Shaping a nanobody against a helical face of YhcG

The surface this nanobody covers on YhcG, from Salmonella enterica, is built mostly from two helical segments and an adjoining loop, and it mixes aromatic and aliphatic side chains with polar and positively charged ones. All structures and binding outcomes described here were computed rather than measured.

The target sequence: MTNPTLAPQSDEYQQIHDGIIRLVDTARTETVRSINAIMTATYWEIGRRIVEFEQGGEARAAYGTQLIERLSVDLSQRYKRGFSTRNLWQIRTFYLCFQHIEIPQTLSDRRLRSLE

The starting nanobody: EVQLVESGGGVVQPGGSLRLSCAASGSTISDTPMAWYRQAPGKQRELVALIMPDGTAFSADSVKGRFTISRVNAKDTVYLQMNSLRPEDTALYYCYMARDAFGKPFQYWGQGTLVTVSS

In silico complex, binder last:
Amino acid sequence: MTNPTLAPQSDEYQQIHDGIIRLVDTARTETVRSINAIMTATYWEIGRRIVEFEQGGEARAAYGTQLIERLSVDLSQRYKRGFSTRNLWQIRTFYLCFQHIEIPQTLSDRRLRSLE
Amino acid sequence: EVQLVESGGGVVQPGGSLRLSCAASGSTISDTPMAWYRQAPGKQRELVALIMPDGTAFSADSVKGRFTISRVNAKDTVYLQMNSLRPEDTALYYCYMARDAFGKPFQYWGQGTLVTVSS
């Protein structure tokens, strides 16, 4: 008696094949959504910290536009892109104009508040 | 003068799809956060989705997985792809731009495009 040979093109194979594809596709989609939610909350929090620094007294108000310019230089040296002076002004505006938005609080509250 | 003009609204059956467009004039959108809001009759206006200049996007929980915001900076246009539409998505949909000018925030709204989802 020879050993039986499995047929890898069977309905059983197709079920595991299709199941794995659905699993991988779902994971990739959720990963992108999670990254977007975290980055959106991060931009909002950066804007909040800039605005509250500006409001923290006359010594801090004297920085004026210099705060954003200095942050842009330092952050661009560390992260290479995404923190131009113009982008930081827009991040500040994002906070000011979207203050009442419920940006993903579960991710934002747990991670970002622990960094304060 | 900055103007936002929405289009693509209409009547569609539940489960259907629509693609909204928002064309900006008087300003480029390449460095500006853009968003879609909606207002159903008798309700407060609510955020549907937003997109940052770098393409980072957020959608409200009520439309998560069904609506996708995108931008094409070369056309100064923002889109909202709406899939698996439900009757509760019926609303006037507004394009929104938040722009910095000399350290001051400015907000611009479109006139809105009506989306009706009915069986």
């Amino acid at each position: 008696m020879t050993n039986p040979t499995l047929a890898p093109q069977s309905d059983e194979y197709q079920q595991i094949h299709d199941g794995i594809i659905r699993l991988v596709d779902t994971a990739r989609t959720e990963t992108v959504r999670s990254i977007n939610a975290i980055m959106t909350a991060t931009y909002w929090e950066i804007g909040r910290r800039i605005v509250e620094f500006e409001q923290g007294g006359e010594a801090r108000a004297a920085y004026g536009t210099q705060l954003i310019e200095r942050l842009s230089v330092d952050l661009s040296q560390r992260y290479k892109r995404g923190f131009s002076t113009r982008n930081l002004w827009q991040i500040r505006t994002f906070y000011l104009c979207f203050q009442h938005i419920e940006i993903p609080q579960t991710l934002s509250d747990r991670r970002l508040r622990s960094l304060e | 003068e900055v103007q936002l003009v929405e289009s693509g609204g209409g009547v569609v059956q539940p489960g259907g799809s629509l693609r909204l467009s928002c064309a900006a004039s008087g300003s480029t959108i390449s460095d500006t956060p853009m968003a879609w809001y909606r207002q159903a009759p008798g309700k407060q206006r609510e955020l549907v989705a937003l997109i940052m200049p770098d393409g980072t996007a957020f959608s409200a929980d009520s439309v998560k997985g069904r609506f996708t915001i995108s931008r094409v900076n070369a056309k100064d246009t923002v889109y909202l792809q709406m899939n698996s539409l439900r009757p509760e998505d019926t609303a006037l949909y507004y394009c929104y731009m938040a722009r910095d000018a000399f350290g001051k925030p400015f907000q611009y709204w479109g006139q809105g495009t009506l989306v009706t989802v009915s069986s």

Residues are numbered sequentially along each chain, without an antibody numbering scheme. In the starting model, the binder's CDR1 reached target Arg86, Gln90, Phe94 and Phe98. CDR2 shared those phenylalanines and extended over the target helix running from Asn36 to Tyr43, while CDR3 lay along target residues Trp89 to Phe98. Every change below is in the binder, and each variant was built on and compared with the baseline, the best design up to that point.

Asp31Gly, in CDR1, gave weaker predicted binding. The aspartate had rested against target Arg86 and formed a salt bridge with it, whereas glycine kept only the backbone hydrogen bond to target Gln90. Elsewhere, binder Asp100 gained a hydrogen bond to target Thr93, and binder Asp54 lost its packing against target Tyr43. Removing the arginine's charge partner was the likeliest cost.

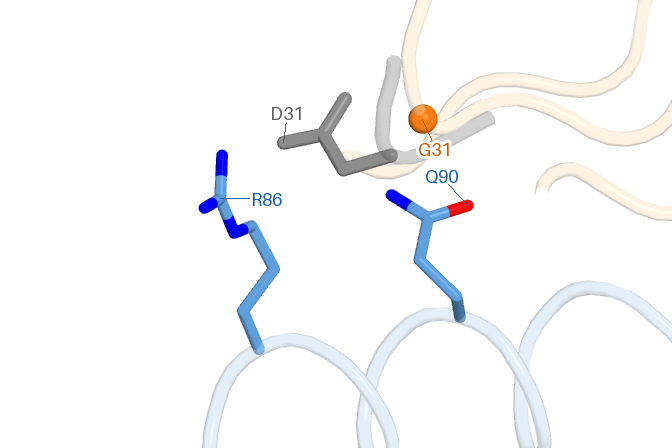
Asp31Gly beside target Arg86 and Gln90, with the old side chain in gray, the new one in orange and target residues in blue. Each close-up shows one of several predicted models, with close polar atoms joined by dashes; the text follows the consensus of the predictions, so the two can differ.

Asp54Ala, in CDR2, made a poorer predicted binder. The aspartate had both leaned on target Tyr43 and hydrogen-bonded to it, and a methyl group cannot supply that bond. The variant could not be placed reliably on the target, so this explanation rests on the old contacts.

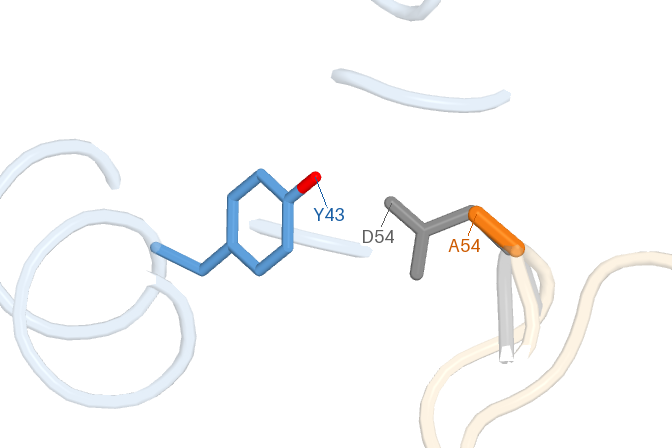
Asp54Ala near target Tyr43, with the variant laid onto the earlier design's pose.

Ala98Val with Gly103Ser, both in CDR3, underperformed badly in silico. The alanine had sat against target Cys97, and the glycine's backbone had hydrogen-bonded to target Arg92. No trustworthy complex emerged. Either enlargement might have crowded the loop, but their effects could not be separated.

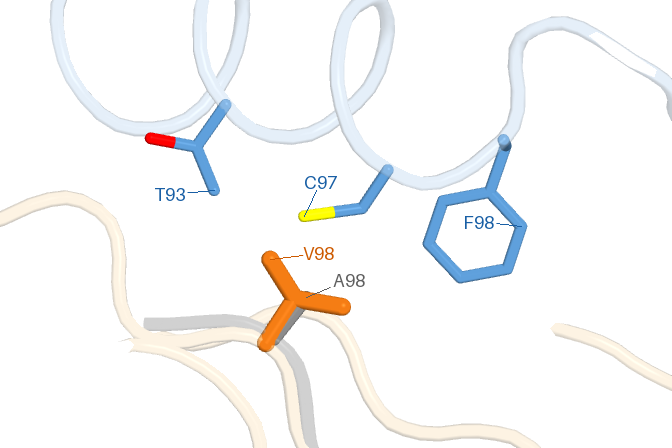
Ala98Val near target Thr93, Cys97 and Phe98, overlaid on the earlier pose.

Pairing Pro33Leu in CDR1 with Asp54Tyr in CDR2 left predicted binding much weaker, with the binder's position uncertain. The proline had lain against target Phe94, and the aspartate had bonded to target Tyr43. A less constrained CDR1, the loss of the carboxylate, or both could have been responsible.

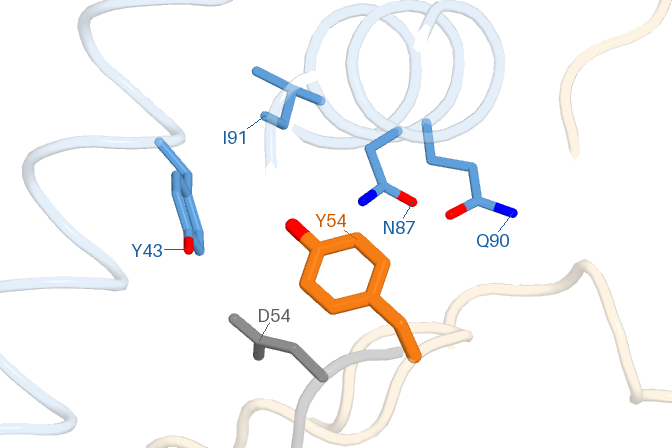
Asp54Tyr with target Tyr43, Asn87, Gln90 and Ile91.

The combination of Asp31Pro, Asp54Glu, Gly103Tyr and Gln107Gly was predicted to bind far more weakly. It disturbed the residues serving target Arg86, Tyr43, Arg92 and Cys97, respectively, and yielded no dependable model. Glutamate preserved the charge at binder position 54, but could not be judged amid so many changes.

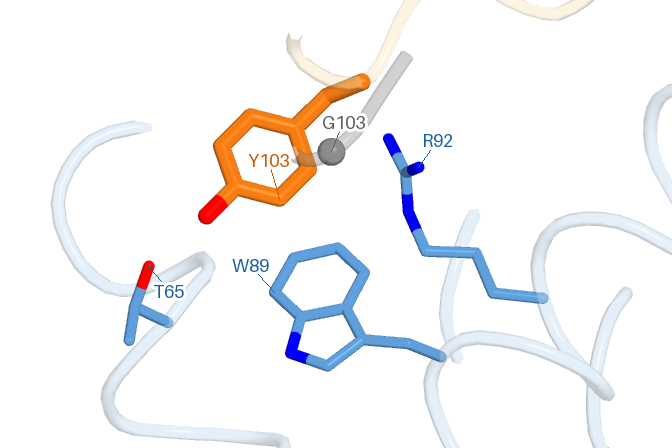
Gly103Tyr with target Thr65, Trp89 and Arg92.

Ala35Ser, Leu50Met, Tyr96Arg and Arg99Trp together were computed to be highly unfavorable. The binder's Ala35, Leu50 and Tyr96 had all contacted target Phe98, with Leu50 also reaching Phe94, while binder Arg99 had only brushed target Gln90 and Thr93. The new arrangement was unresolved. Bringing a hydroxyl and a positive charge to this nonpolar patch plausibly hurt, though no single change was isolated.

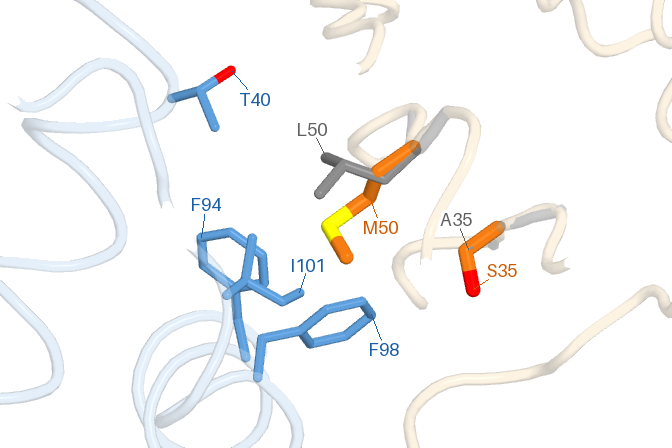
Leu50Met and Ala35Ser near target Thr40, Phe94, Phe98 and Ile101, superposed on the earlier pose.

With Gly103Tyr and Pro105Phe, the nanobody was a much poorer predicted binder. The glycine had bonded to target Arg92 and the proline had touched target Leu96. Both residue types strongly influence backbone shape, so two large rings may have reshaped CDR3, although there was no reliable model to confirm it.

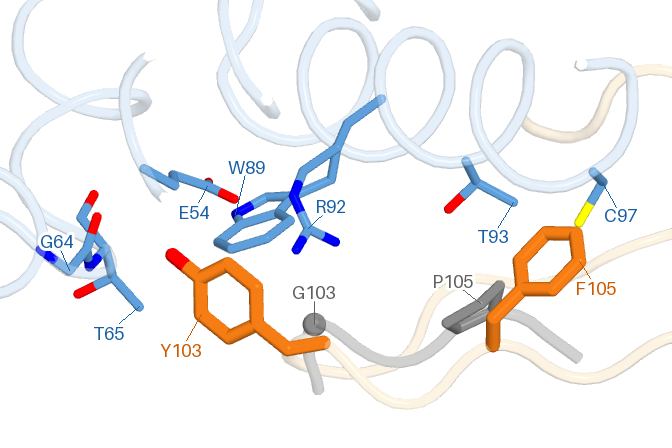
Gly103Tyr and Pro105Phe on the earlier pose, near target Glu54, Gly64, Thr65, Trp89, Arg92, Thr93 and Cys97.

Thr56Ile, Ala57Thr, Asp100Thr and Gln107Ser jointly outperformed the baseline in silico and were carried forward. In CDR2, Ile56 kept the threonine's contacts with target Asn36, Met39 and Tyr43 while offering more nonpolar surface, and Thr57 hydrogen-bonded to Asn36, which alanine had merely grazed. In CDR3, Thr100 exchanged the aspartate's contact with target Trp89 for a hydrogen bond to Thr93 and packing against Thr93 and Leu96. Ser107 gave up the glutamine's contact with target Cys97. Binder Pro33 and Pro53 also reached target Phe98 and Gln90, respectively. The new hydrogen bonds may have helped, but the gain belonged to the set.

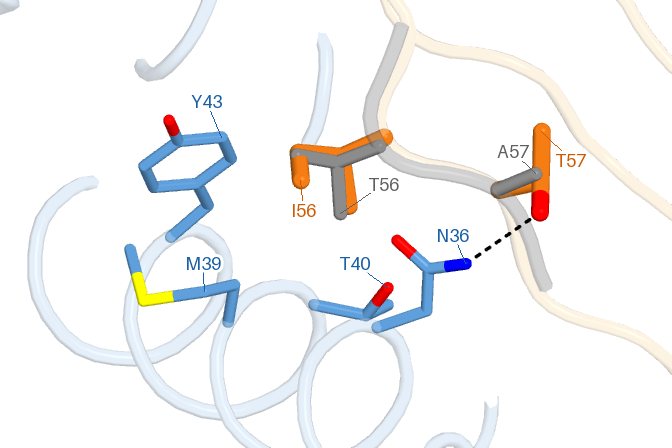
Thr56Ile and Ala57Thr with target Asn36, Met39, Thr40 and Tyr43.

Phe58Pro, in CDR2, was predicted to bind much more weakly. The phenylalanine had covered target Thr40, and without it the binder found no well-defined position. Proline removes both the aromatic surface and a backbone amide hydrogen, so the damage could have involved packing or the shape of the strand.

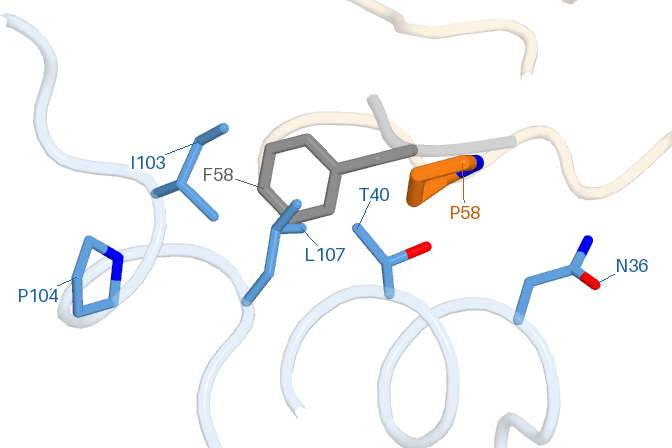
Phe58Pro with target Asn36, Thr40, Ile103, Pro104 and Leu107.

After Ile56Leu, predicted binding was essentially unchanged, and isoleucine stayed. Leucine met the same target residues, Asn36, Met39 and Tyr43, and added Thr40. Binder Pro33 gained contact with target Thr93, but binder Thr57 lost its hydrogen bond to Asn36. The site seemed to accept either branched aliphatic side chain.

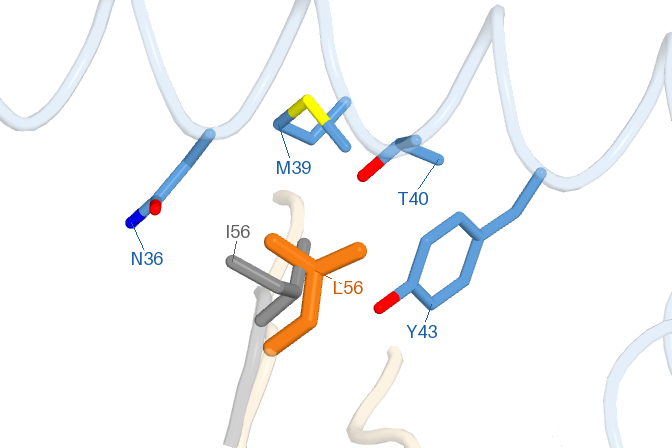
Ile56Leu with target Asn36, Met39, Thr40 and Tyr43.

Pro53Ala, in CDR2, performed about as well as the baseline in silico and was not adopted. Alanine kept the contact with target Gln90 and added a backbone hydrogen bond to it, while binder Pro33 and Met52 also came against Gln90. These additions brought no clear benefit, but the proline ring was evidently dispensable.

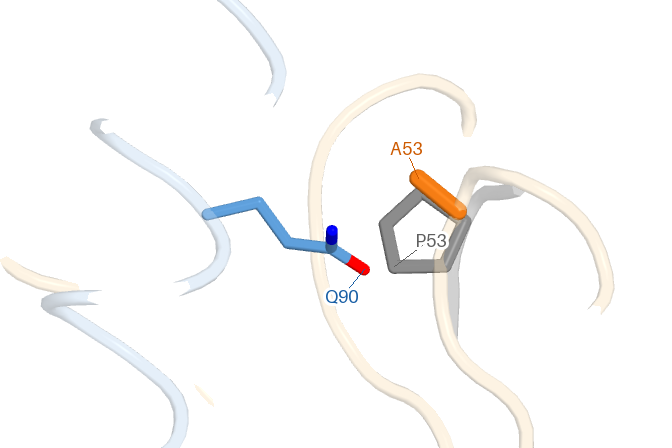
Pro53Ala beside target Gln90.

Asp54Ser was computed to be strongly unfavorable. Serine made only glancing contact with target Tyr43, where aspartate had provided packing and a hydrogen bond, and binder Met52 lost its hold on that tyrosine too. Taken with the alanine result, this suggested that small neutral residues lack the reach or acceptor strength needed here.

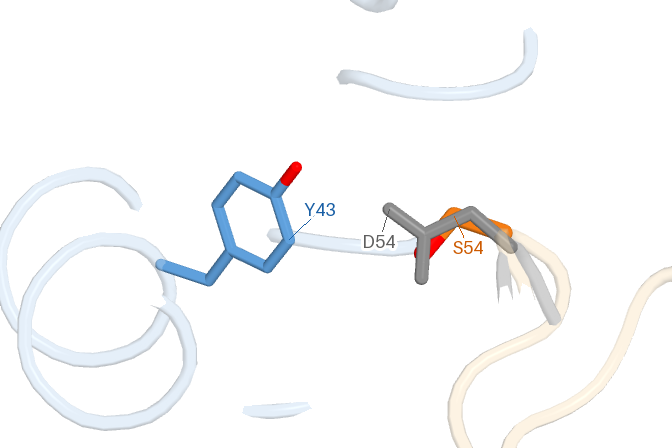
Asp54Ser beside target Tyr43.

Thr32Asn in CDR1 with Pro53Phe in CDR2 gave stronger predicted binding, and this variant became the baseline. Where proline had met only target Gln90, phenylalanine nestled among Tyr43, Asn87, Gln90 and Ile91, bridging the two helical segments. Asn32 just skimmed Gln90, replacing a threonine with no consistent contact. Binder Tyr37 gained target Phe98, while binder Pro33 lost it and binder Tyr96 lost a hydrogen bond to the backbone of target Cys97. Filling space with the ring was an attractive explanation, but neither change was tested alone.

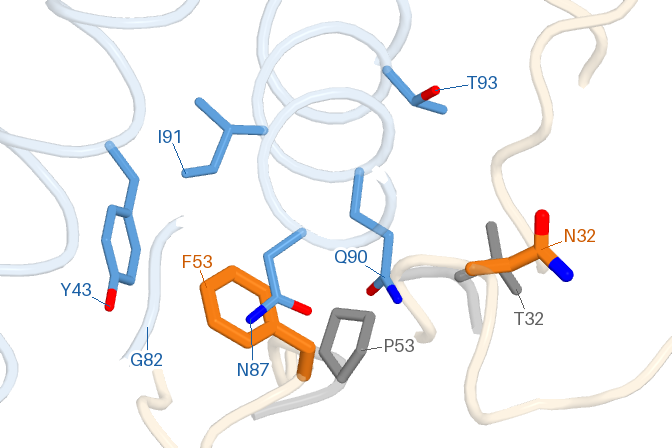
Pro53Phe and Thr32Asn with target Tyr43, Gly82, Asn87, Gln90, Ile91 and Thr93.

Met52Leu, in CDR2, was predicted to bind more tightly and was kept. Leucine retained the methionine's contacts with target Tyr43 and Phe94 but not Ile91, and binder Asp31 gained packing against target Gln90. The contacts did not clearly explain the improvement; perhaps a less flexible side chain fitted better beside the new Phe53.

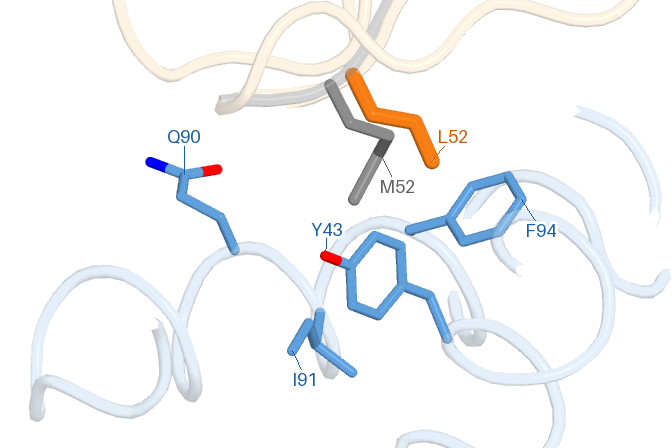
Met52Leu with target Tyr43, Gln90, Ile91 and Phe94.

Leu50Trp, in CDR2, produced a far poorer predicted binder. Leucine had contacted target Phe94, Phe98 and Ile103, whereas tryptophan kept only Phe94 and met Thr40 and Ile101 instead. Binder Asp31 also lost its packing against target Arg86, as did binder Phe58 against target Thr40. The indole was probably too bulky and shifted the surrounding interface.

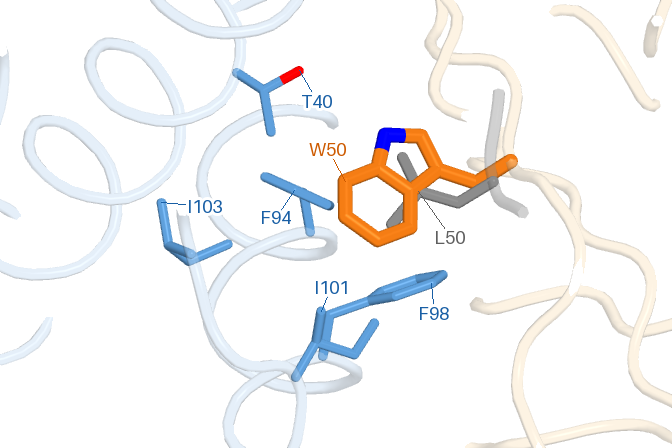
Leu50Trp with target Thr40, Phe94, Phe98, Ile101 and Ile103.

Asp31Ser with Ala35Gln, both in CDR1, fell well short of the baseline in silico, and no credible placement was found. Serine could not reproduce the salt bridge to target Arg86, and glutamine put a longer, polar side chain where alanine had touched target Phe98. Either could have contributed.

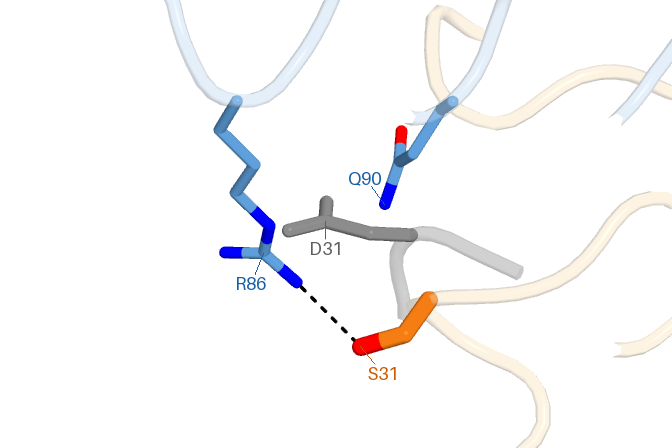
Asp31Ser with target Arg86 and Gln90.

For Tyr96Ala with Gly103Ile, in CDR3, predicted binding was much weaker. The pair removed a ring from target Phe98 and added bulk where the binder's backbone had bonded to target Arg92. With the complex poorly defined, the loss could not be assigned to either change.

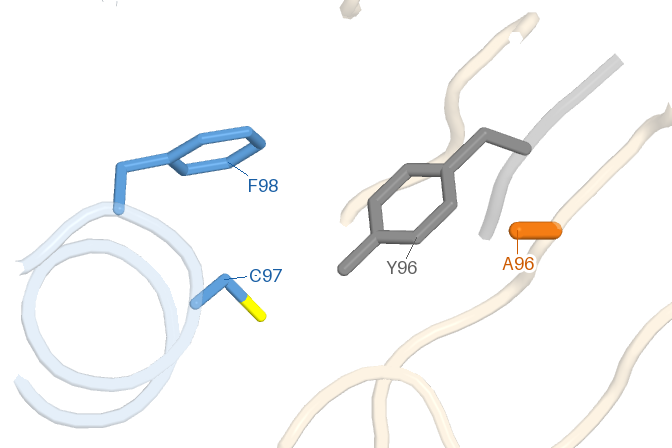
Tyr96Ala with target Cys97 and Phe98.

The best design overall carried Thr32Asn, Met52Leu, Pro53Phe, Thr56Ile, Ala57Thr, Asp100Thr and Gln107Ser. It was a far better predicted binder than the starting nanobody, although its interface was modelled with only moderate confidence.

Its sequence: EVQLVESGGGVVQPGGSLRLSCAASGSTISDNPMAWYRQAPGKQRELVALILFDGITFSADSVKGRFTISRVNAKDTVYLQMNSLRPEDTALYYCYMARTAFGKPFSYWGQGTLVTVSS

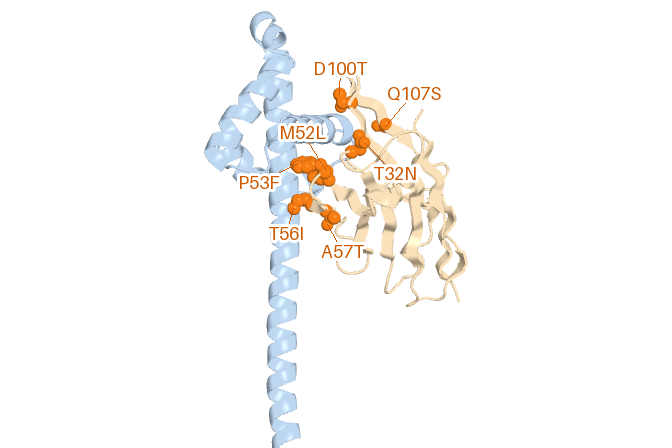
The whole final complex, with the target in pale blue, the binder in pale orange and side chains that differ from the start as orange spheres.

On this target, the predictions favor close-fitting nonpolar side chains over Phe94 and Phe98, supplied by binder Pro33, Ala35, Leu50, Leu52 and Tyr96. They favor aspartate at binder positions 31 and 54, facing target Arg86 and Tyr43, and phenylalanine at binder position 58 over target Thr40. Isoleucine or leucine suits binder position 56, beside target Met39. Binder Phe53, between target Tyr43 and Ile91, and the threonines at 57 and 100, bonding to target Asn36 and Thr93, were favored only as parts of combinations.

The clearest things to avoid, by these predictions, are trimming either aspartate, putting tryptophan at binder position 50 and putting proline at 58. Replacing binder Gly103 or adding polar groups beside target Phe98 also accompanied large predicted losses, though always alongside other changes.